# A nanobody against acyl carrier protein

The target was an acyl carrier protein from Pseudomonadota: MTIDIDELKNLILDAAEKEEPDGGISPDEVLFGEESRLDLDSIDALQISMAIQQRYGIRLSDSKETRRAMASLQSLAAFLSQ

The starting nanobody, numbered sequentially along its chain: QVQLVESGGGLVQAGASLRLSCAASGSDLDDDFVLHGWYRQAPGKQRELVAAILDGLGFTNYADSVKGRFTISRDRAKNMVYLQMNSLKPEDTAVYYCNFRWIAGGGLEESWGQGTQVTVSS

A model of the two together, with the target as the first chain:
């Protein structure tokens, strides 16, 4: 399954109830942490995981592997496409 | 069914510390995507998030009013969640609730404890 990065972006923004920042979100842009423009937190991560499971049927775990996958849209899309 | 029991509340003076504990039983949620949280509700106010953790991912979040003073942590081996509360203020007076949220087959599920009273006198 190939994951559409634009669809994934919109799913994340909708699940976290965030608006897209000025200029859009680059595929390699950091999604979480102090360097992120989105200011996503642990509650948002839960909602995003729920949305991913509902849309793609993929269950995420609470693990370091998942943390690395969620670093950017590009890394997450690649992880989900496997 | 997940059952949560809070303990460690009490009456303290401003500036003191307390450690709240939340014991979980009745479920096998190990390694699941489970958000562990502490909420509080003061008389006449809405319940508000205090702190939450996804400890495997290493994500935490805190209400602005408690940042730098409160620390959430989890002990997976004991199935416990803790809230270390330092430099307590009268504004921290509330009933504190432990909350677990997780994804089940039918959607998002959650469980709440009965609450533990924290009273901070001036």
């Amino acid at each position: 399954m190939t994951i559409d990065i634009d669809e994934l972006k919109n799913l994340i923004l909708d699940a976290a109830e965030k608006e897209e920042p000025d200029g859009g979100i680059s595929p390699d842009e950091v999604l979480f942490g102090e360097e992120s423009r989105l200011d996503l937190d642990s509650i948002d991560a839960l909602q995003i995981s729920m949305a991913i499971q509902q849309r793609y049927g993929i269950r995420l775990s609470d693990s370091k592997e998942t943390r690395r996958a969620m670093a950017s849209l590009q890394s997450l899309a690649a992880f989900l496409s496997q | 069914q997940v059952q949560l029991v809070e303990s460690g509340g009490g009456l303290v003076q401003a500036g003191a510390s307390l450690r709240l504990s939340c014991a979980a039983s009745g479920s096998d949620l190990d390694d699941d995507f489970v958000l562990h949280g502490w909420y509080r509700q003061a008389p006449g106010k809405q319940r508000e998030l205090v702190a939450a953790i996804l400890d495997g991912l290493g994500f935490t979040n805190y209400a602005d009013s408690v940042k730098g003073r409160f620390t959430i942590s989890r002990d997976r081996a004991k199935n416990m969640v803790y809230l270390q509360m330092n430099s307590l203020k009268p504004e921290d007076t509330a009933v504190y609730y432990c909350n677990f949220r997780w994804i089940a087959g039918g959607g998002l599920e959650e469980s709440w404890g009965q609450g533990t009273q924290v009273t901070v006198s001036s």

The structures and outcomes described here are a model's predictions, and none has been checked by experiment.

## CDR1 and CDR2 around the target's Leu46

With the starting design as the baseline, L35F+L54F+G107M sharply lowered predicted affinity. The binder's Leu35 had rested against target Ser42, Ile43 and Leu46, and its Leu54 against Ser42 and Asp62, while its Gly107 only grazed Met50. The candidate had no reliable pose. All three swaps added bulk, so crowding was plausible, but I could not pin it on any one.

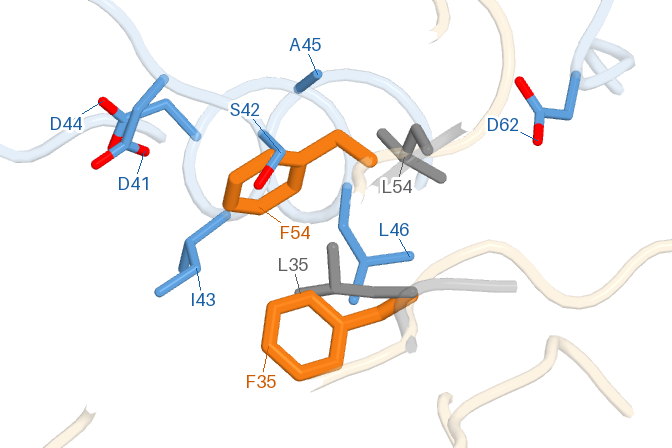
L54F and L35F laid onto the earlier pose near target Ser42, Ile43 and Leu46, with old side chains gray, new ones orange and target residues blue. Only one of the repeated predictions is pictured each time, with dashes for its possible hydrogen bonds; the discussion ignores those that don't recur across predictions.

With L54Q+G58P+R101Y swapped in, the nanobody ended up a far weaker binder in the model, and its position became uncertain. The swaps made binder Leu54 polar, stiffened CDR2 where Gly58 skimmed target Arg67, and replaced the arginine lying against target Leu46. Any of these could have mattered.

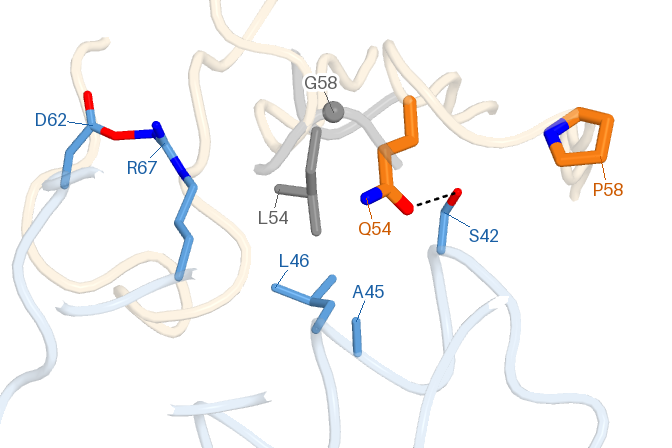
L54Q and G58P near target Ser42, Asp62 and Arg67.

F33H alone was predicted to give a much poorer binder than the running best. The binder's Phe33 had covered target Ala45, Leu46, Ser49, Leu60 and Ser61, and with histidine there the complex could not be placed with confidence. I inferred that a smaller, more polar ring suited this fairly greasy patch badly.

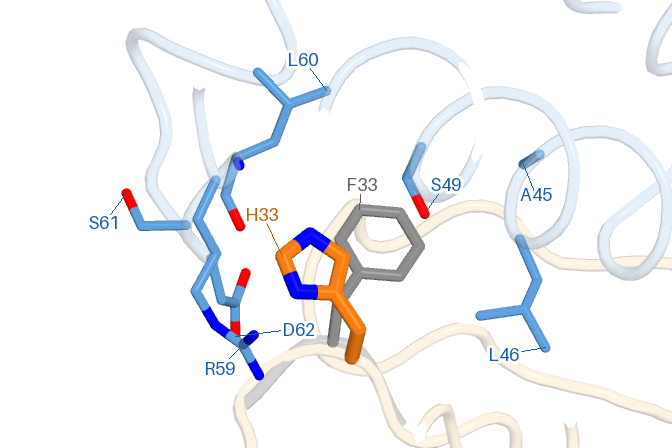
F33H among target Ala45, Leu46, Ser49, Leu60 and Ser61.

## The tip of CDR3

Against the running best, G106L raised predicted affinity. The binder's Gly106 had made no lasting contact. Leu106 hydrogen-bonded through its backbone to target Gln54, and the neighbouring Gly105 gained a backbone bond to target Gln53. Since these were main-chain contacts, leucine may have helped by steadying a glycine-rich loop. This candidate became the running best.

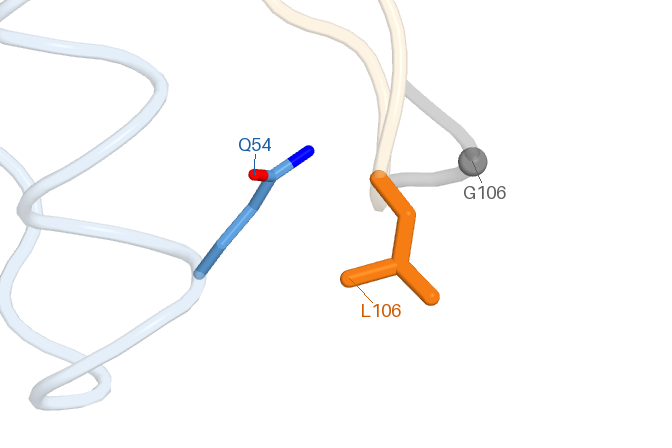
G106L beside target Gln54.

## The loops facing the target's Asp62 and Arg67

Swapping in D31M+L54V+G58T left a much weaker predicted binder, with no trustworthy pose. The binder's Asp31 and Gly58 had been marginal to the interface, whereas its Leu54 had sat against target Ser42 and Asp62. Valine has less reach than leucine, and threonine restricts a backbone more than glycine does, but their effects could not be separated.

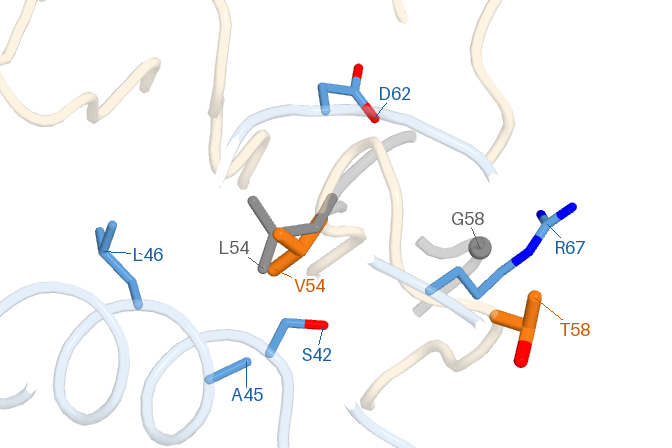
L54V and G58T near target Ser42, Asp62 and Arg67.

F33Y+V34M+F59Y was likewise expected to bind far worse than the running best. The binder's Tyr33 lost target Ala45 and Ser61 while reaching Thr66, Met34 lost valine's slight touch on Asp62, and Tyr59 no longer met Arg67. Binder Arg76 also gave up its hydrogen bond to the Asp62 backbone. A new backbone bond from binder Ile103 to target Arg59 apparently did not compensate.

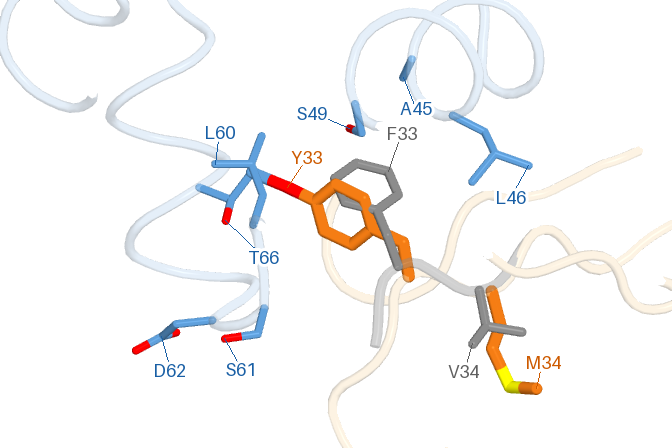
F33Y and V34M near target Leu46, Ser49, Leu60, Asp62 and Thr66.

Relative to the running best, F33S+L57V+G105A cut computed affinity steeply, and no dependable pose emerged. Serine removed the binder's Phe33 ring. Valine shortened Leu57, which had lain against target Thr66 and Arg67 with backbone bonds to Asp62 and Arg67. Alanine replaced the glycine bonded to target Gln53. Lost nonpolar surface was a reasonable, though untested, explanation.

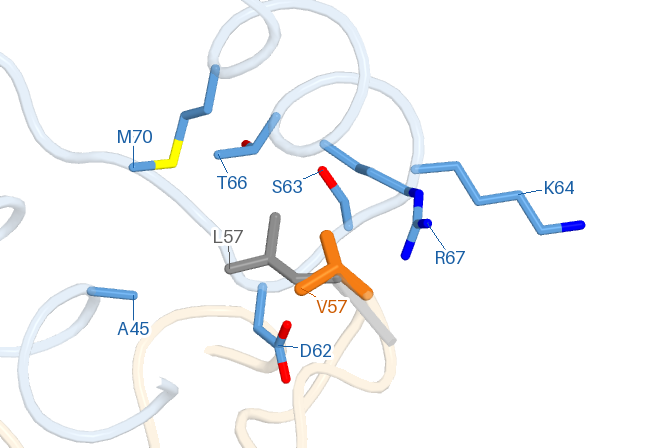
L57V laid onto the earlier pose near target Asp62, Thr66 and Arg67.

With D31S+L35Y+G56W, the model gave a far weaker binder that it could not dock convincingly. The binder's Asp31 had only brushed the target, but Leu35 had nestled against Ser42, Ile43 and Leu46, and the Gly56 backbone had bonded to Asp62. Large aromatics may not have fitted at such close quarters.

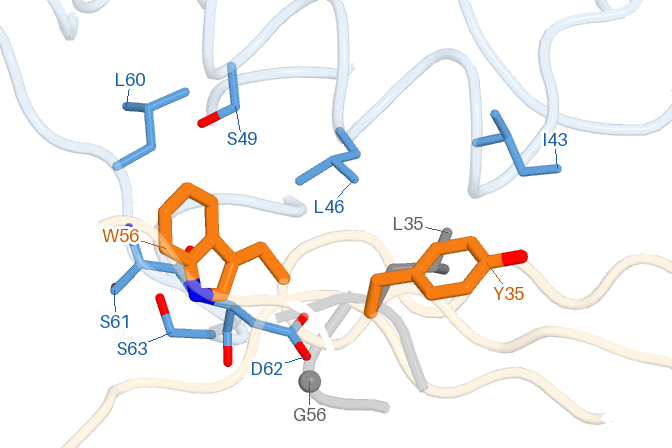
G56W and L35Y laid onto the earlier pose near target Ile43, Leu46 and Asp62.

D32E+D55K+L57Y also came out as a much poorer predicted binder. The binder's Asp32 had formed a salt bridge with target Arg59, and the backbones of Asp55 and Leu57 had bonded to target Asp62. Lysine might have been expected to suit that acid, although target Arg67 was also nearby. Without a settled pose, the cause remained open.

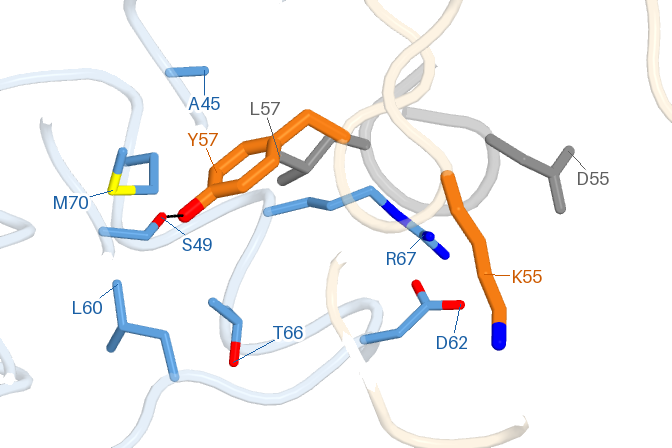
L57Y and D55K near target Asp62, Thr66 and Arg67.

## CDR2 and the target's Asp39 to Ser42 stretch

Compared with the running best, D31G+F59K+T60I increased predicted affinity. The binder's Phe59 had leaned on target Phe32, Ser42, Ala45 and Arg67. Lys59 instead formed a salt bridge with Asp39, lay along Asp41, and paired its backbone with those of Leu40 and Ser42, a sensible arrangement for an acidic stretch. Binder Gly31 made a main-chain bond with target Asp62, while Ile60, like the threonine before it, hardly reached Ser42.

The surroundings shifted too. Binder Phe33 left target Ala45, Leu46 and Ser49 for Asp62 and Thr66, and the Leu54 backbone bonded to Ser42. This candidate could not divide the credit among its swaps, and all three were carried forward.

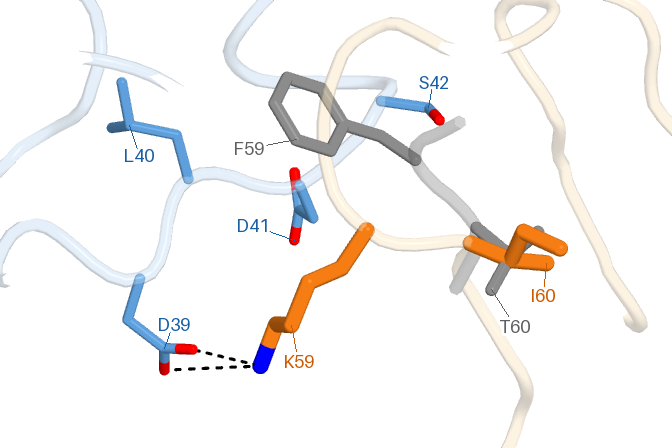
F59K and T60I beside target Asp39, Leu40, Asp41 and Ser42, with the old binder laid onto the new pose.

Swapping in G56D+G58K+I60L made for a far weaker binder in the prediction, with no credible pose. All three binder positions had touched the target only lightly, Gly56 at Arg67, Gly58 around Phe32 and Leu40 to Ser42, and Ile60 at Ser42. Those contacts explained little, though the glycines may have been needed for the shape of CDR2.

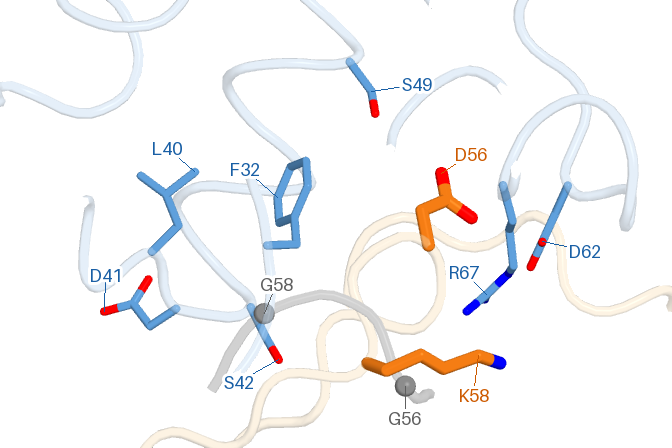
G58K and G56D laid onto the earlier pose near target Phe32, Asp41, Ser42 and Arg67.

D32E+G58D+K59V was computed to be a much poorer binder than the running best. The binder's Glu32 kept the salt bridge to target Arg59, and Asp58 added one to Arg67. Val59, however, merely rested on target Phe32, Asp41 and Ser42, without lysine's salt bridge or backbone bonds. Binder Leu54 and Leu57 lost their bonds to Ser42, and Asp55 came close to the like charge of target Asp62.

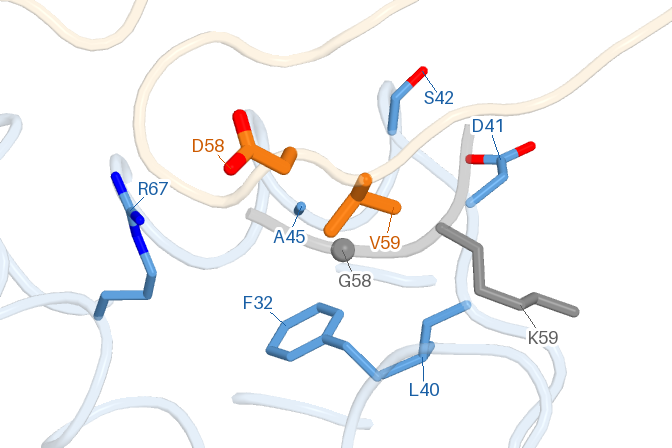
K59V and G58D near target Phe32, Asp41, Ser42 and Arg67, with the old binder laid onto the new pose.

Taking the running best as the baseline, L54A+I60Y+R101N greatly reduced predicted affinity and left the pose unresolved. The binder's Leu54 had by now covered target Ser42, Ala45 and Leu46, whereas Ile60 and Arg101 were peripheral. Trimming it to alanine was my main suspect, though the swap was not isolated.

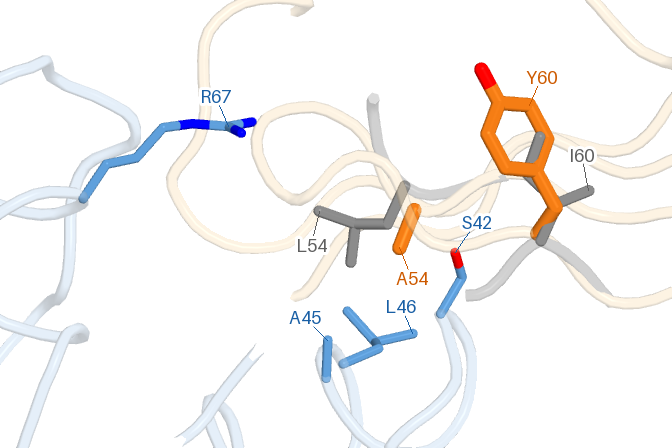
L54A and I60Y laid onto the earlier pose near target Ser42, Ala45 and Leu46.

## Across the face, from the target's Met50 to Asp62

With L108I swapped in, the nanobody was predicted to bind much like the running best. The binder's isoleucine lay against target Leu46 and Met50 just as leucine had, suggesting that this nonpolar patch accepted either branching pattern. The swap was not kept at this point.

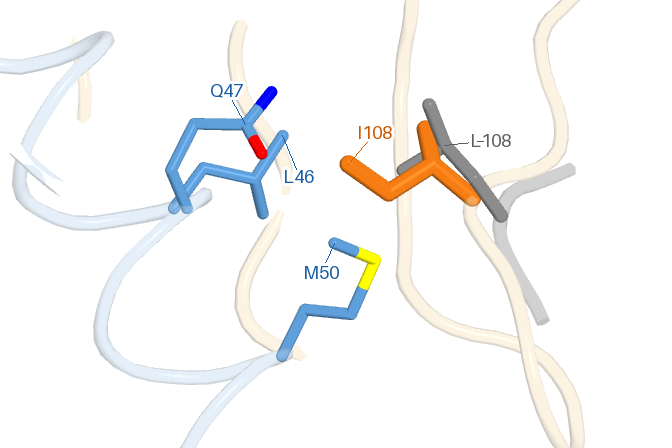
L108I beside target Leu46 and Met50.

G31L+F33L+G58D gave what was modelled as a far poorer binder. The binder's Leu31 lost glycine's main-chain bond to target Asp62, and Leu33 only skimmed a surface where phenylalanine had met Leu60, Ser61, Asp62, Thr66 and Arg67. Binder Asp58 again bridged to target Arg67, but the backbone bonds from Asp55 to Arg67, Leu57 to Ser42 and Lys59 to Leu40 disappeared. Both loops seemed less well seated.

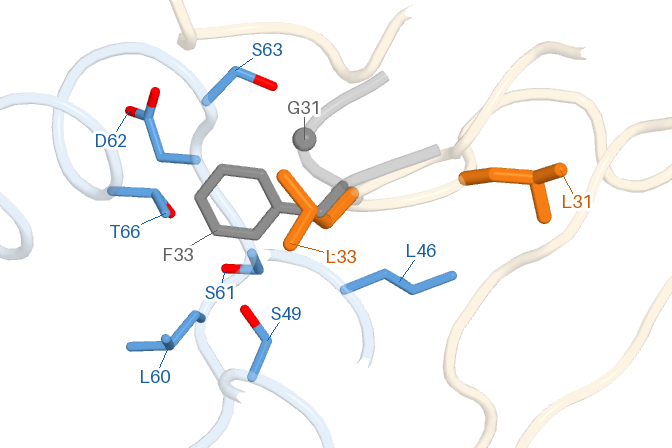
F33L and G31L near target Leu60, Ser61, Asp62 and Thr66.

D32Q kept predicted affinity at about the level of the running best. The binder's Asp32 salt bridge to target Arg59 was lost, and glutamine only grazed Asp62. At target Gln53, a backbone bond from binder Gly105 replaced contact with Ile103. The bridge apparently contributed little on balance, and the running best stayed unchanged.

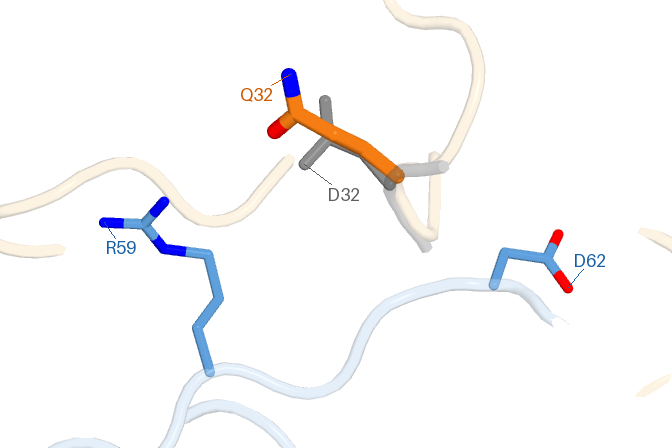
D32Q near target Arg59 and Asp62.

Swapping in F33Y+I53L+G58A also left predicted binding about level with the running best. The binder's Tyr33 kept target Ser61 and Asp62 and gained Ser49, but left Leu60, Thr66 and Arg67. Leu53 remained marginal, and Ala58 settled against target Phe32 and Asp41. These gains may have offset the backbone bonds lost by binder Asp55 and Leu57. None of the swaps was adopted.

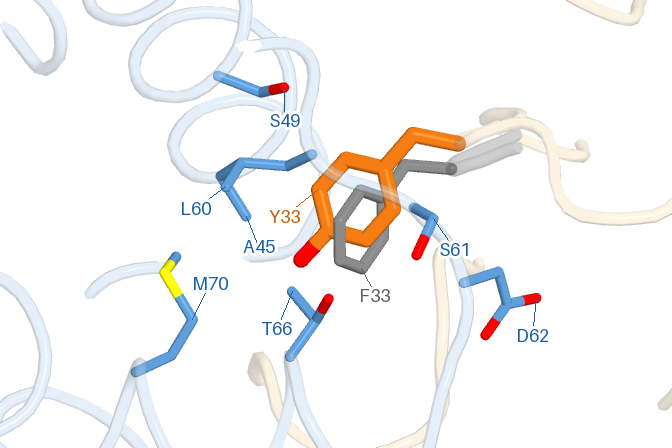
F33Y near target Ser49, Leu60, Ser61 and Asp62.

K59I on its own was predicted to make a much poorer binder. The binder's Ile59 touched target Phe32, Asp41 and Ser42 but, like valine, lacked the Asp39 salt bridge and the backbone pairing. Binder Leu54 and Asp55 also lost their bonds to target Ser42 and Arg67. This isolated position 59, and suggested that lysine anchored CDR2 in a way that nonpolar contact did not.

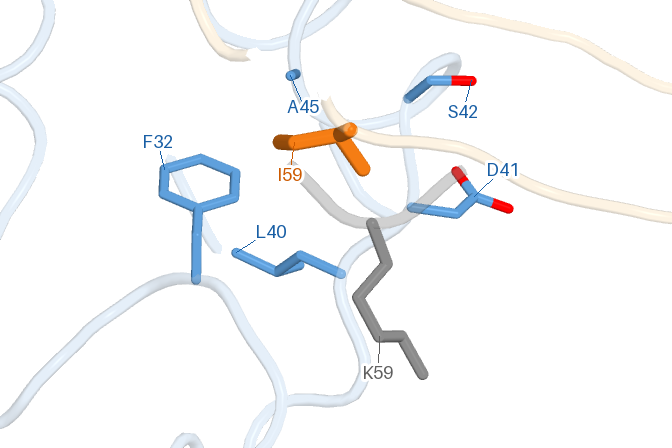
K59I near target Phe32, Leu40, Asp41 and Ser42, with the old binder laid onto the new pose.

Set against the running best, F33L+L108I+E109K raised predicted affinity. The binder's Leu33 held target Leu60, Ser61 and Asp62 while releasing Thr66 and Arg67, and Ile108 stayed on Leu46 and Met50. Neither glutamate nor lysine at binder position 109 made steady contact, so the contacts did not explain the gain. Reversing that charge might have favored an acidic target from a distance, but it was never tested alone. All three swaps were kept.

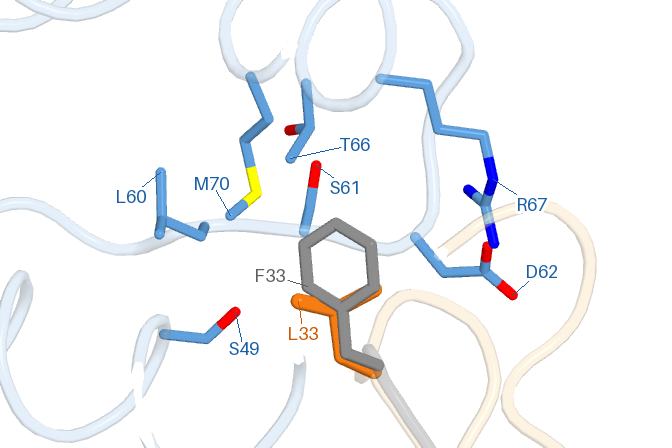
F33L near target Leu60, Ser61, Asp62, Thr66 and Arg67.

## What the target wants from a binder

That last candidate was the best overall, with a confidently modelled interface and far stronger predicted binding than the start. It carried D31G+F33L+F59K+T60I+G106L+L108I+E109K.

Its sequence was: QVQLVESGGGLVQAGASLRLSCAASGSDLDGDLVLHGWYRQAPGKQRELVAAILDGLGKINYADSVKGRFTISRDRAKNMVYLQMNSLKPEDTAVYYCNFRWIAGLGIKESWGQGTQVTVSS

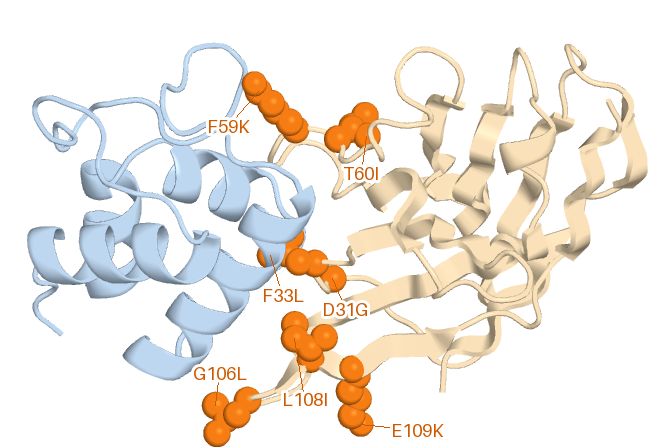
The final complex, with the target pale blue, the binder pale orange and side chains that differ from the start as orange spheres.

The predictions favored lysine at binder position 59, paired with target Asp39 and backed by main-chain bonds to Leu40 and Ser42. Binder Asn61 extended this polar contact over target Asp41 to Ile43. They also favored leucine at binder position 106, where the backbone reached target Gln54. Glycine at 31 allowed a main-chain bond to target Asp62, though its benefit was never isolated.

Around these, the favored design used medium-sized aliphatic side chains. Binder Leu35, Leu54, Ile103 and Ile108 surrounded target Leu46, with the two isoleucines also covering Met50, and Leu57 lay against target Phe32, Ala45 and Met70. Leucine served equally well at binder position 108. Position 33 accepted phenylalanine, and leucine or tyrosine depending on the accompanying swaps, while the salt bridge from position 32 appeared dispensable.

The clearest things to avoid, according to the predictions, were histidine at binder position 33 and a branched nonpolar residue in place of Lys59. Every candidate that altered binder Leu35, Leu54, Gly56 or Leu57, or put anything larger than alanine at 58, also fared much worse. Those swaps always came in groups, so they argued only for caution at each position.